# Side-chain changes in a minibinder against ClpS

A histidine on a helix of the target offers a binder both its ring and its backbone as hydrogen-bonding partners. Beside it lie a hydrophobic patch of leucine and isoleucine, a glutamine and several acidic side chains. The target is the ATP-dependent Clp protease adaptor ClpS from the Bacteroidota/Chlorobiota group, and the binder is a 68-residue minibinder.

Target sequence: MVKEKTRPSDKGQQLSSENKDLVVHNDDFNTFDFVIKTLIEVCNHEPEQAEQCTLIIHHNGKCVVRTGDYSTLEPMYREILNRGITATIE

Starting binder sequence: SEAEVQRMKAHLENIARQMKAHGMTAEQIVNGLKDLYERRKPLYTKEEQAKIKAHLDAEIARVEAAAQ

The two are predicted to dock like this:
Amino acid sequence: MVKEKTRPSDKGQQLSSENKDLVVHNDDFNTFDFVIKTLIEVCNHEPEQAEQCTLIIHHNGKCVVRTGDYSTLEPMYREILNRGITATIE
Amino acid sequence: SEAEVQRMKAHLENIARQMKAHGMTAEQIVNGLKDLYERRKPLYTKEEQAKIKAHLDAEIARVEAAAQ
């Protein structure tokens, strides 16, 4: 009797479930409205949320704009950088 | 409209809470609240501006009192 082999997935593949922070940093290059628009379009912020975060970025130097695992944050991070806005995943 | 004024009041309260949660000083929070008000002010009638301004002043007083 020949049995089909079980699928190849194993426990060695670890999905990070850590909540990481996508952080946007203040800079002198981008306008208030450009940052707001980016947060709405890229991070799916409601307009009021985007304005609040942008105020915090401006007055405090940085703001967490999303949390999630790396796979969720990485495409947002890349697009933010592509738009010329300074960001980190922390 | 009255609904828009109430949303703006709630927005001021929420931004104050968020700024405090970020460890901002009372001065930074007050400056942020004033900046928000000035940015939004042209969207409102003079009567609405006065209502929002009164709420802004109350929020500033609360922020400054908490900082002692």
């Amino acid at each position: 009797m020949v049995k089909e082999k079980t699928r190849p997935s194993d426990k060695g593949q670890q999905l990070s479930s850590e909540n990481k922070d996508l952080v946007v940093h203040n800079d002198d290059f981008n306008t208030f409205d450009f940052v707001i628009k980016t947060l709405i379009e890229v991070c799916n912020h409601e307009p009021e949320q985007a304005e609040q975060c942008t105020l915090i970025i401006h007055h405090n130097g940085k703001c967490v704009v999303r949390t999630g695992d790396y796979s969720t944050l990485e495409p947002m991070y890349r697009e933010i950088l592509n738009r010329g806005i300074t960001a980190t995943i922390e | 409209s009255e609904a828009e004024v109430q949303r703006m009041k709630a927005h001021l309260e929420n931004i104050a809470r968020q700024m405090k949660a970020h460890g901002m000083t009372a001065e930074q929070i007050v400056n942020g609240l004033k900046d928000l008000y000035e940015r939004r002010k042209p969207l409102y009638t003079k009567e609405e501006q006065a209502k929002i301004k009164a709420h802004l002043d109350a929020e500033i007083a609360r922020v400054e009192a908490a900082a002692q």

All structures and outcomes here come from computation, not from experiment. Each round makes a change to the reference, meaning the best design so far, which at first is the starting binder.

## Round 1: Gln28Thr

Gln28, in the binder's second helix, hydrogen-bonds to the backbone of that target histidine, His59. Does Gln28Thr make the predicted association less stable?

Yes, it becomes much less stable. Threonine rests against His59 without the hydrogen bond, and binder Met19 trades its contacts with target Leu55 and Ile56 for His59. Threonine is probably too short to reach the backbone as glutamine does.

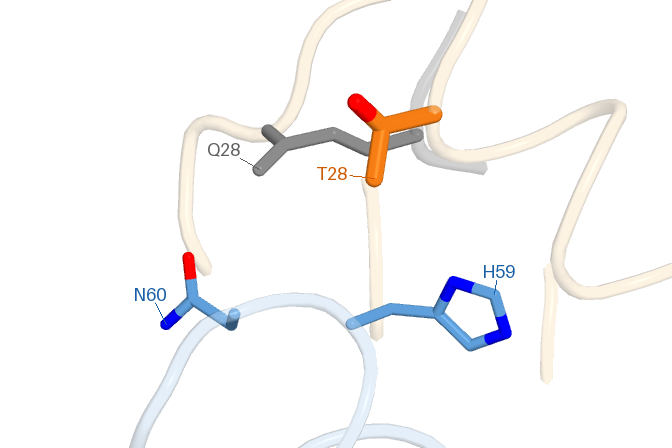
Gln28Thr is shown with the old side chain in gray, the new one in orange, and target His59 and Asn60 in blue. The close-ups each come from a single predicted structure, whose polar contacts are dashed; the discussion ignores those that don't recur across predictions.

## Round 2: Gly32Leu

The binder's Gly32, in helix 2, only grazes target Leu55 and His59. Is the design expected to be a worse binder than the reference after Gly32Leu?

Yes, it is expected to bind far worse, and no reliable bound structure emerges. Glycine may let the helix lie close to the target, leaving little room for a side chain.

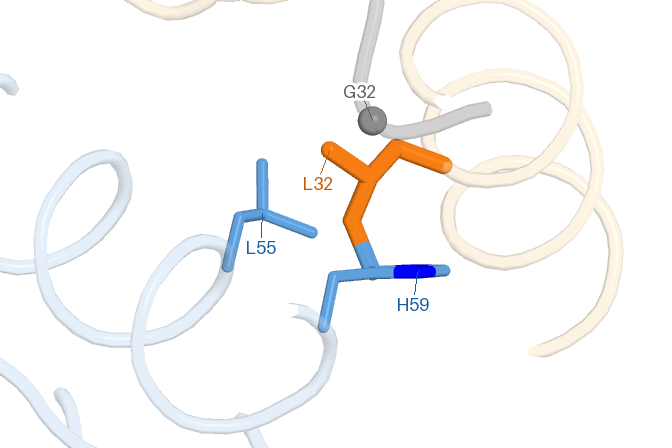
Gly32Leu is shown beside target Leu55 and His59.

## Round 3: Ile15Tyr

Ile15, in binder helix 1, sits against target Gln52. Is the Ile15Tyr variant predicted to bind less well than the reference?

Yes, far less well. The variant cannot be placed on the target with confidence, so its contacts are unknown. A plausible reading is that the aromatic ring is too large for this spot.

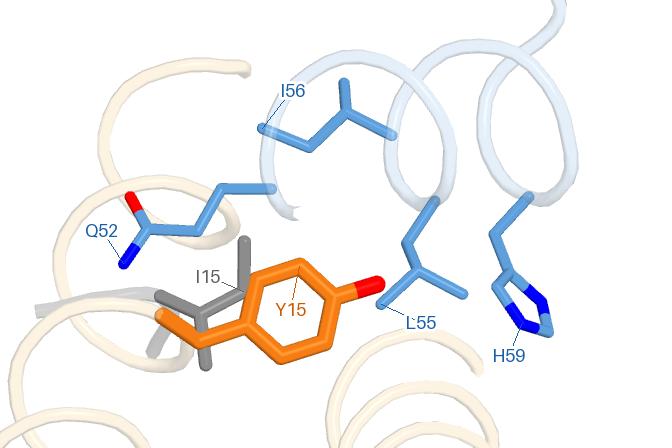
Ile15Tyr appears with target Gln52, Leu55, Ile56 and His59.

## Round 4: Met19Tyr

Met19, in binder helix 1, lies across the target's hydrophobic Leu55 and Ile56. Is the computed effect of Met19Tyr on affinity positive, negative or null?

It is strongly negative, and the bound arrangement is uncertain. Methionine's flexible chain can probably follow the contour of this patch in a way that a rigid ring cannot.

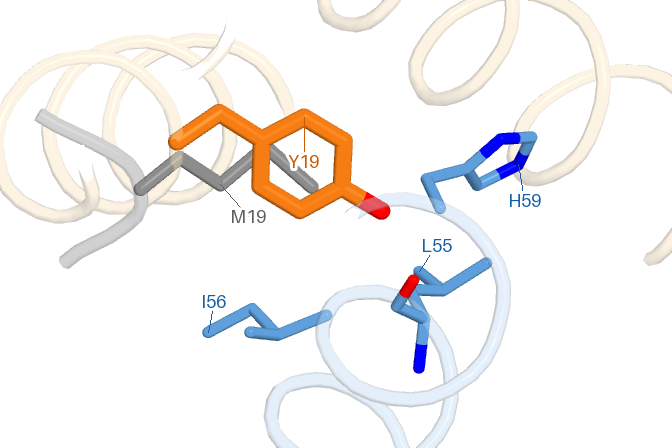
Met19Tyr is drawn with target Leu55, Ile56 and His59.

## Round 5: Leu36Lys

The binder's Leu36, in helix 2, touches target Glu51 and Leu55. Does Leu36Lys make the modelled association less stable?

Yes, stability falls sharply, and there is no trustworthy complex to inspect. Lysine could in principle pair with Glu51, but binder Arg39 and Arg40 already do so. The position seems to need leucine's compact hydrophobic shape more than another charge.

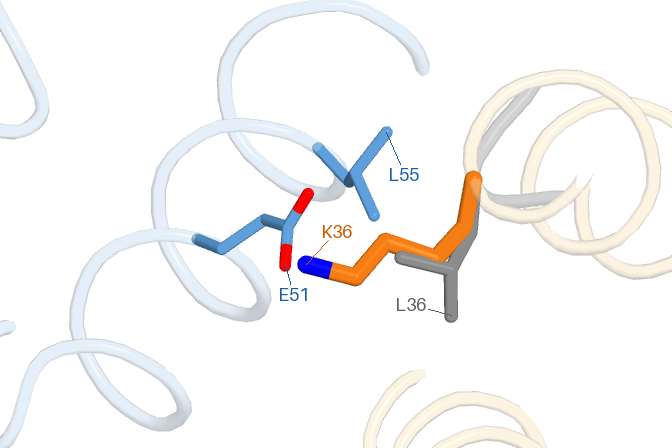
Leu36Lys is laid onto the reference's pose, beside target Glu51 and Leu55.

## Round 6: Met19Leu

This change puts another hydrophobic residue where binder Met19 meets target Leu55 and Ile56. Is the design predicted to be a worse binder than the reference after Met19Leu?

Yes, a far worse one, with no dependable binding geometry. Hydrophobicity alone appears insufficient: leucine is shorter and branched, and may lack methionine's reach and flexibility.

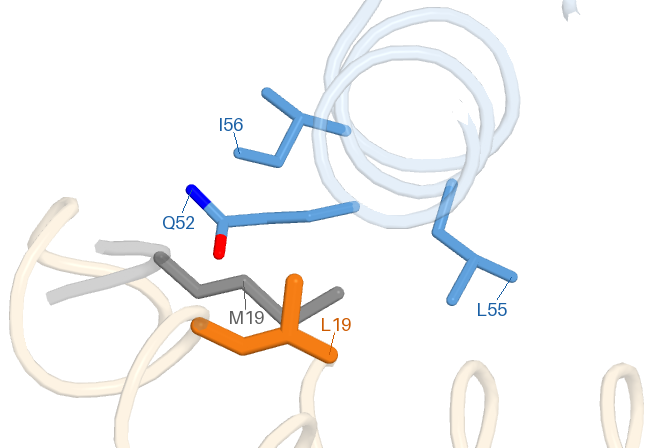
Met19Leu is shown near target Gln52, Leu55 and Ile56.

## Round 7: Met24Gln

Met24, in the loop between binder helices 1 and 2, nestles against target Ile56, His59 and Asn60. Is the Met24Gln variant expected to bind less well than the reference?

Yes, much less well, and its placement on the target is unresolved. Glutamine is close to methionine in size, which suggests that its polar amide is a poor cover for Ile56.

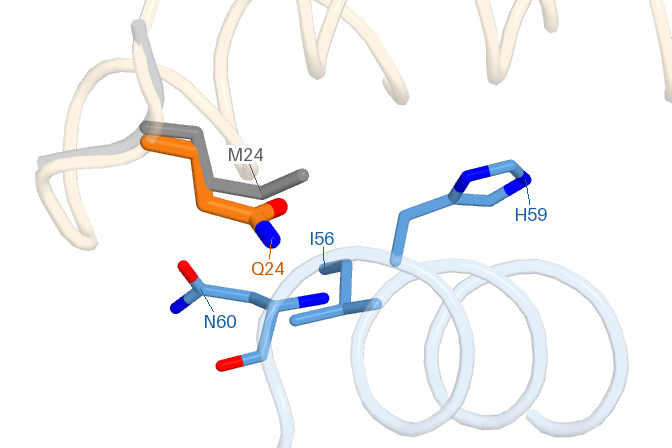
Met24Gln is overlaid on the reference's pose, with target Ile56, His59 and Asn60.

## Round 8: Leu36Arg

Arginine now replaces binder Leu36, the helix 2 neighbor of target Glu51 and Leu55. Is the predicted effect of Leu36Arg on affinity positive, negative or null?

It is negative by a wide margin, and no convincing complex results. As with lysine, a long, charged side chain probably gives up the fit against Leu55, and the nearby acid does not seem to compensate.

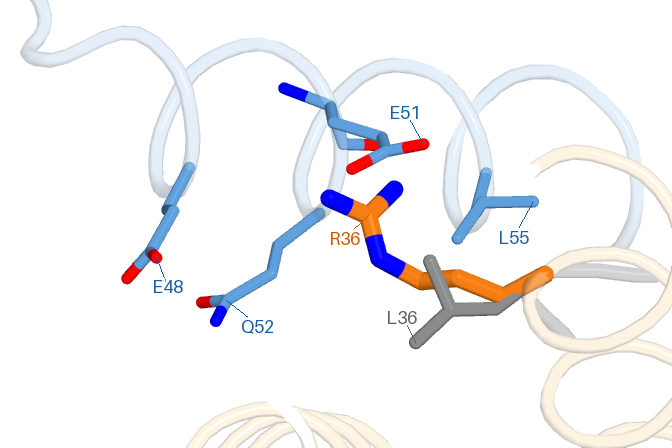
Leu36Arg is laid onto the reference's pose, among target Glu48, Glu51, Gln52 and Leu55.

## Round 9: Asp35Ala

Asp35, in binder helix 2, forms a hydrogen bond with target His59. Does Asp35Ala make the computed association less stable?

Yes, far less stable, and the binder's position becomes uncertain. Alanine's side chain cannot hydrogen-bond, so the result suggests that the link between carboxylate and histidine helps anchor this helix.

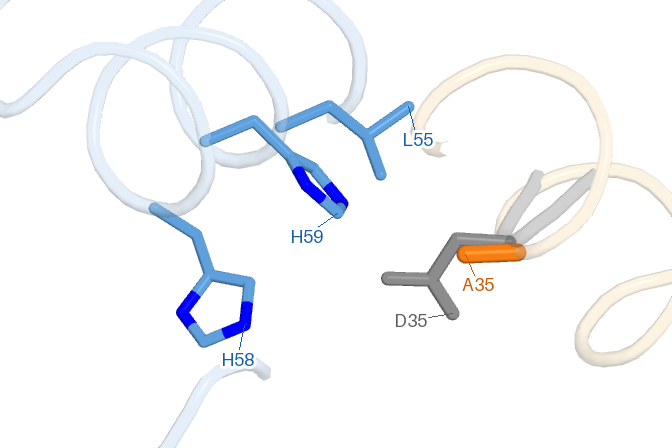
Asp35Ala is superimposed on the reference's pose, near target Leu55, His58 and His59.

## Round 10: Met24Glu

Here an acid replaces binder Met24, the loop residue touching target Ile56, His59 and Asn60. Is the design expected to be a worse binder than the reference after Met24Glu?

Yes, predicted binding is much worse, and no contacts can be assigned reliably. Burying a carboxylate against isoleucine is costly. Since neutral glutamine also fares badly, the likely common cause is the loss of a nonpolar side chain.

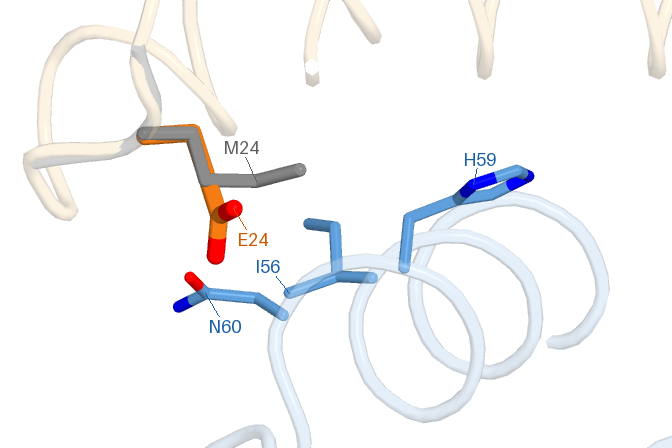
Met24Glu is placed on the reference's pose, beside target Ile56, His59 and Asn60.

## Round 11: Gln28Tyr

Tyrosine takes the place of binder Gln28, which reaches from helix 2 to the backbone of target His59. Is the Gln28Tyr variant predicted to bind less well than the reference?

Yes, far less well, without a credible bound structure. Tyrosine and threonine can both form hydrogen bonds, so glutamine's advantage probably lies in the length and geometry that bring its amide to the backbone.

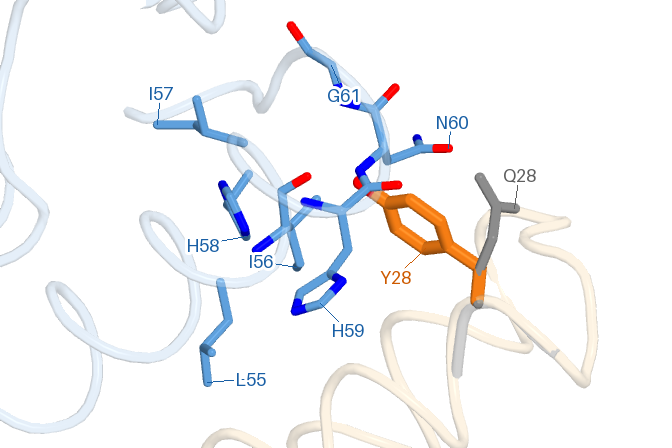
Gln28Tyr appears with the target stretch from Leu55 to Gly61, including His59.

## Round 12: Ile15Thr

The binder's Ile15 presents a nonpolar surface from helix 1 to target Gln52. Is the modelled effect of Ile15Thr on affinity positive, negative or null?

It is strongly positive. Threonine keeps the contact with Gln52 and adds a hydrogen bond to it, while binder Asn14 loses its own bond to that residue. A small side chain with a hydroxyl seems to suit the target's amide without tyrosine's bulk. Ile15Thr is carried forward in the new reference.

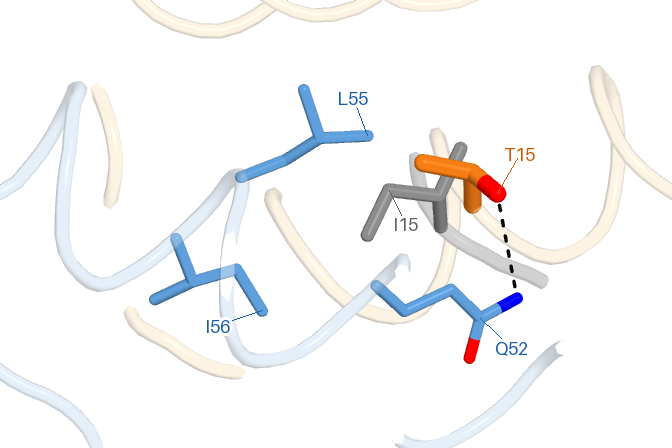
Ile15Thr is shown with target Gln52, Leu55 and Ile56.

## Round 13: Leu36Phe

In the Thr15 reference, binder Leu36 still leans on target Glu51 and Leu55. Does Leu36Phe make the predicted association less stable?

Yes, much less stable. Phenylalanine touches the same residues and binder Asp35 gains packing against target His59, but binder His11 loses its hydrogen bond to Glu51. The larger ring may disturb its neighbors, though these contacts hardly explain the size of the drop.

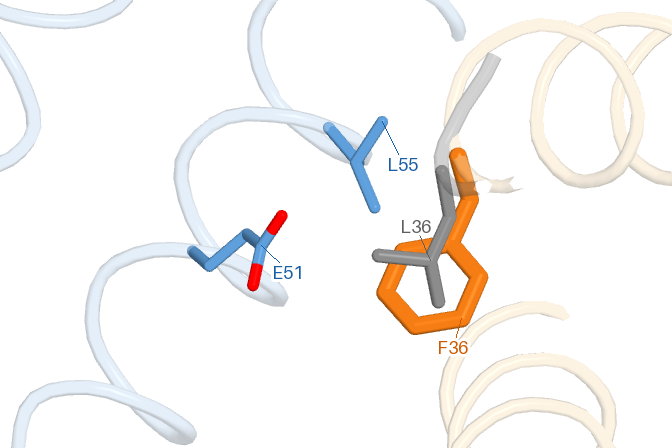
Leu36Phe is drawn beside target Glu51 and Leu55.

## Round 14: Gly32Ser

Serine adds a small side chain at binder Gly32, where helix 2 skims target Leu55 and His59. Is the design computed to be a worse binder than the reference after Gly32Ser?

Yes, it is computed to bind worse. Serine presses against His59, and binder Met24 loses contact with that histidine. Together with the leucine result, this suggests that even modest bulk crowds the site.

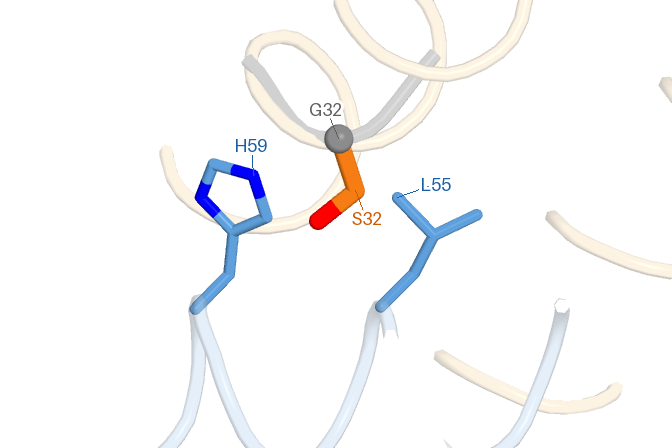
Gly32Ser appears next to target Leu55 and His59.

## Round 15: Met19Leu alongside Thr15

Binder Met19 still covers target Leu55 and Ile56, now with Thr15 a helical turn away. Is the Met19Leu variant expected to bind less well than this reference?

Yes, less well. Leucine keeps Ile56 but misses Leu55. Binder His22 also parts from target Cys63, and binder Leu36 from Leu55. These losses support the idea that methionine's reach helps seat the binder across the patch.

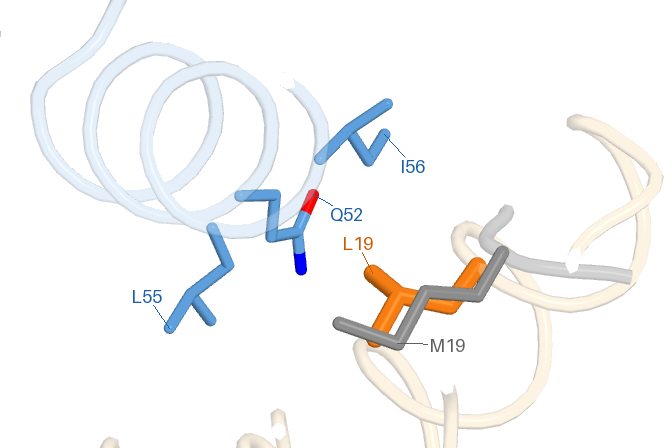
Met19Leu is drawn with target Gln52, Leu55 and Ile56.

## Round 16: His11Tyr

His11, in binder helix 1, contacts target Glu48 and Gln52 and hydrogen-bonds to target Glu51. Is the predicted effect of His11Tyr on affinity positive, negative or null?

It is positive. Tyrosine preserves those interactions, adding packing against Glu51 and a hydrogen bond to the backbone of Glu48. Binder Asn14 also regains its bond to Gln52. The longer, hydroxyl-tipped side chain probably spans this polar surface more fully, and the change is kept.

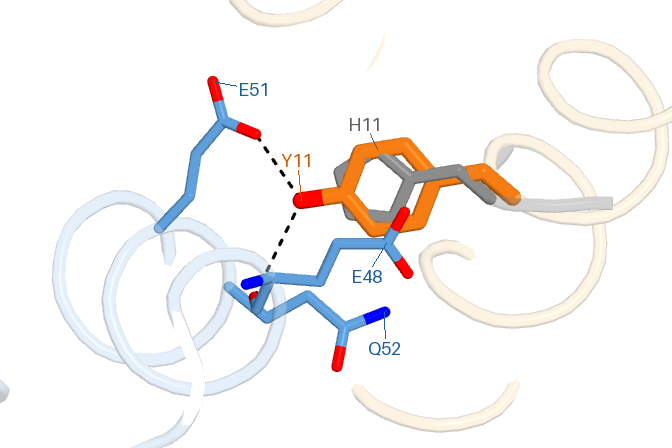
His11Tyr is shown among target Glu48, Glu51 and Gln52.

## Ile15Thr and His11Tyr together

The best design of the series carries Ile15Thr and His11Tyr. It is predicted to bind far better than the starting binder, and its interface is modelled with confidence.

Final binder sequence: SEAEVQRMKAYLENTARQMKAHGMTAEQIVNGLKDLYERRKPLYTKEEQAKIKAHLDAEIARVEAAAQ

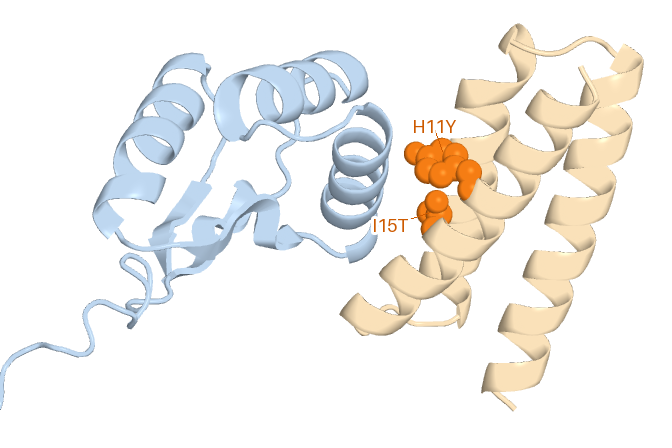
The whole final complex shows the target in pale blue and the binder in pale orange, with the side chains from Ile15Thr and His11Tyr as orange spheres.

## What ClpS wants from a binder

Facing target Glu48, Glu51 and Gln52, the predictions favor side chains that both pack and hydrogen-bond: tyrosine at binder position 11 and a small threonine at 15, supported by Asn14. Over target Leu55 and Ile56, they favor flexible methionines at binder positions 19 and 24 and leucine at 36. Around target His59, they favor the binder's Gln28 and Asp35 for hydrogen bonds, with Gly32 apparently leaving room.

Other modelled contacts go untested. Binder His22 meets target Ile56, Asn60 and Cys63. Binder Arg39 and Arg40 form salt bridges with target Glu51, and Arg39 also pairs with target Asp33 and rests on Phe32.

In the binder, the predictions argue against added bulk at 32, tyrosine at 15, 19 or 28, and polar replacements at 24. They also disfavor positive charge or a larger ring at 36, and shorter side chains at 19, 28 or 35.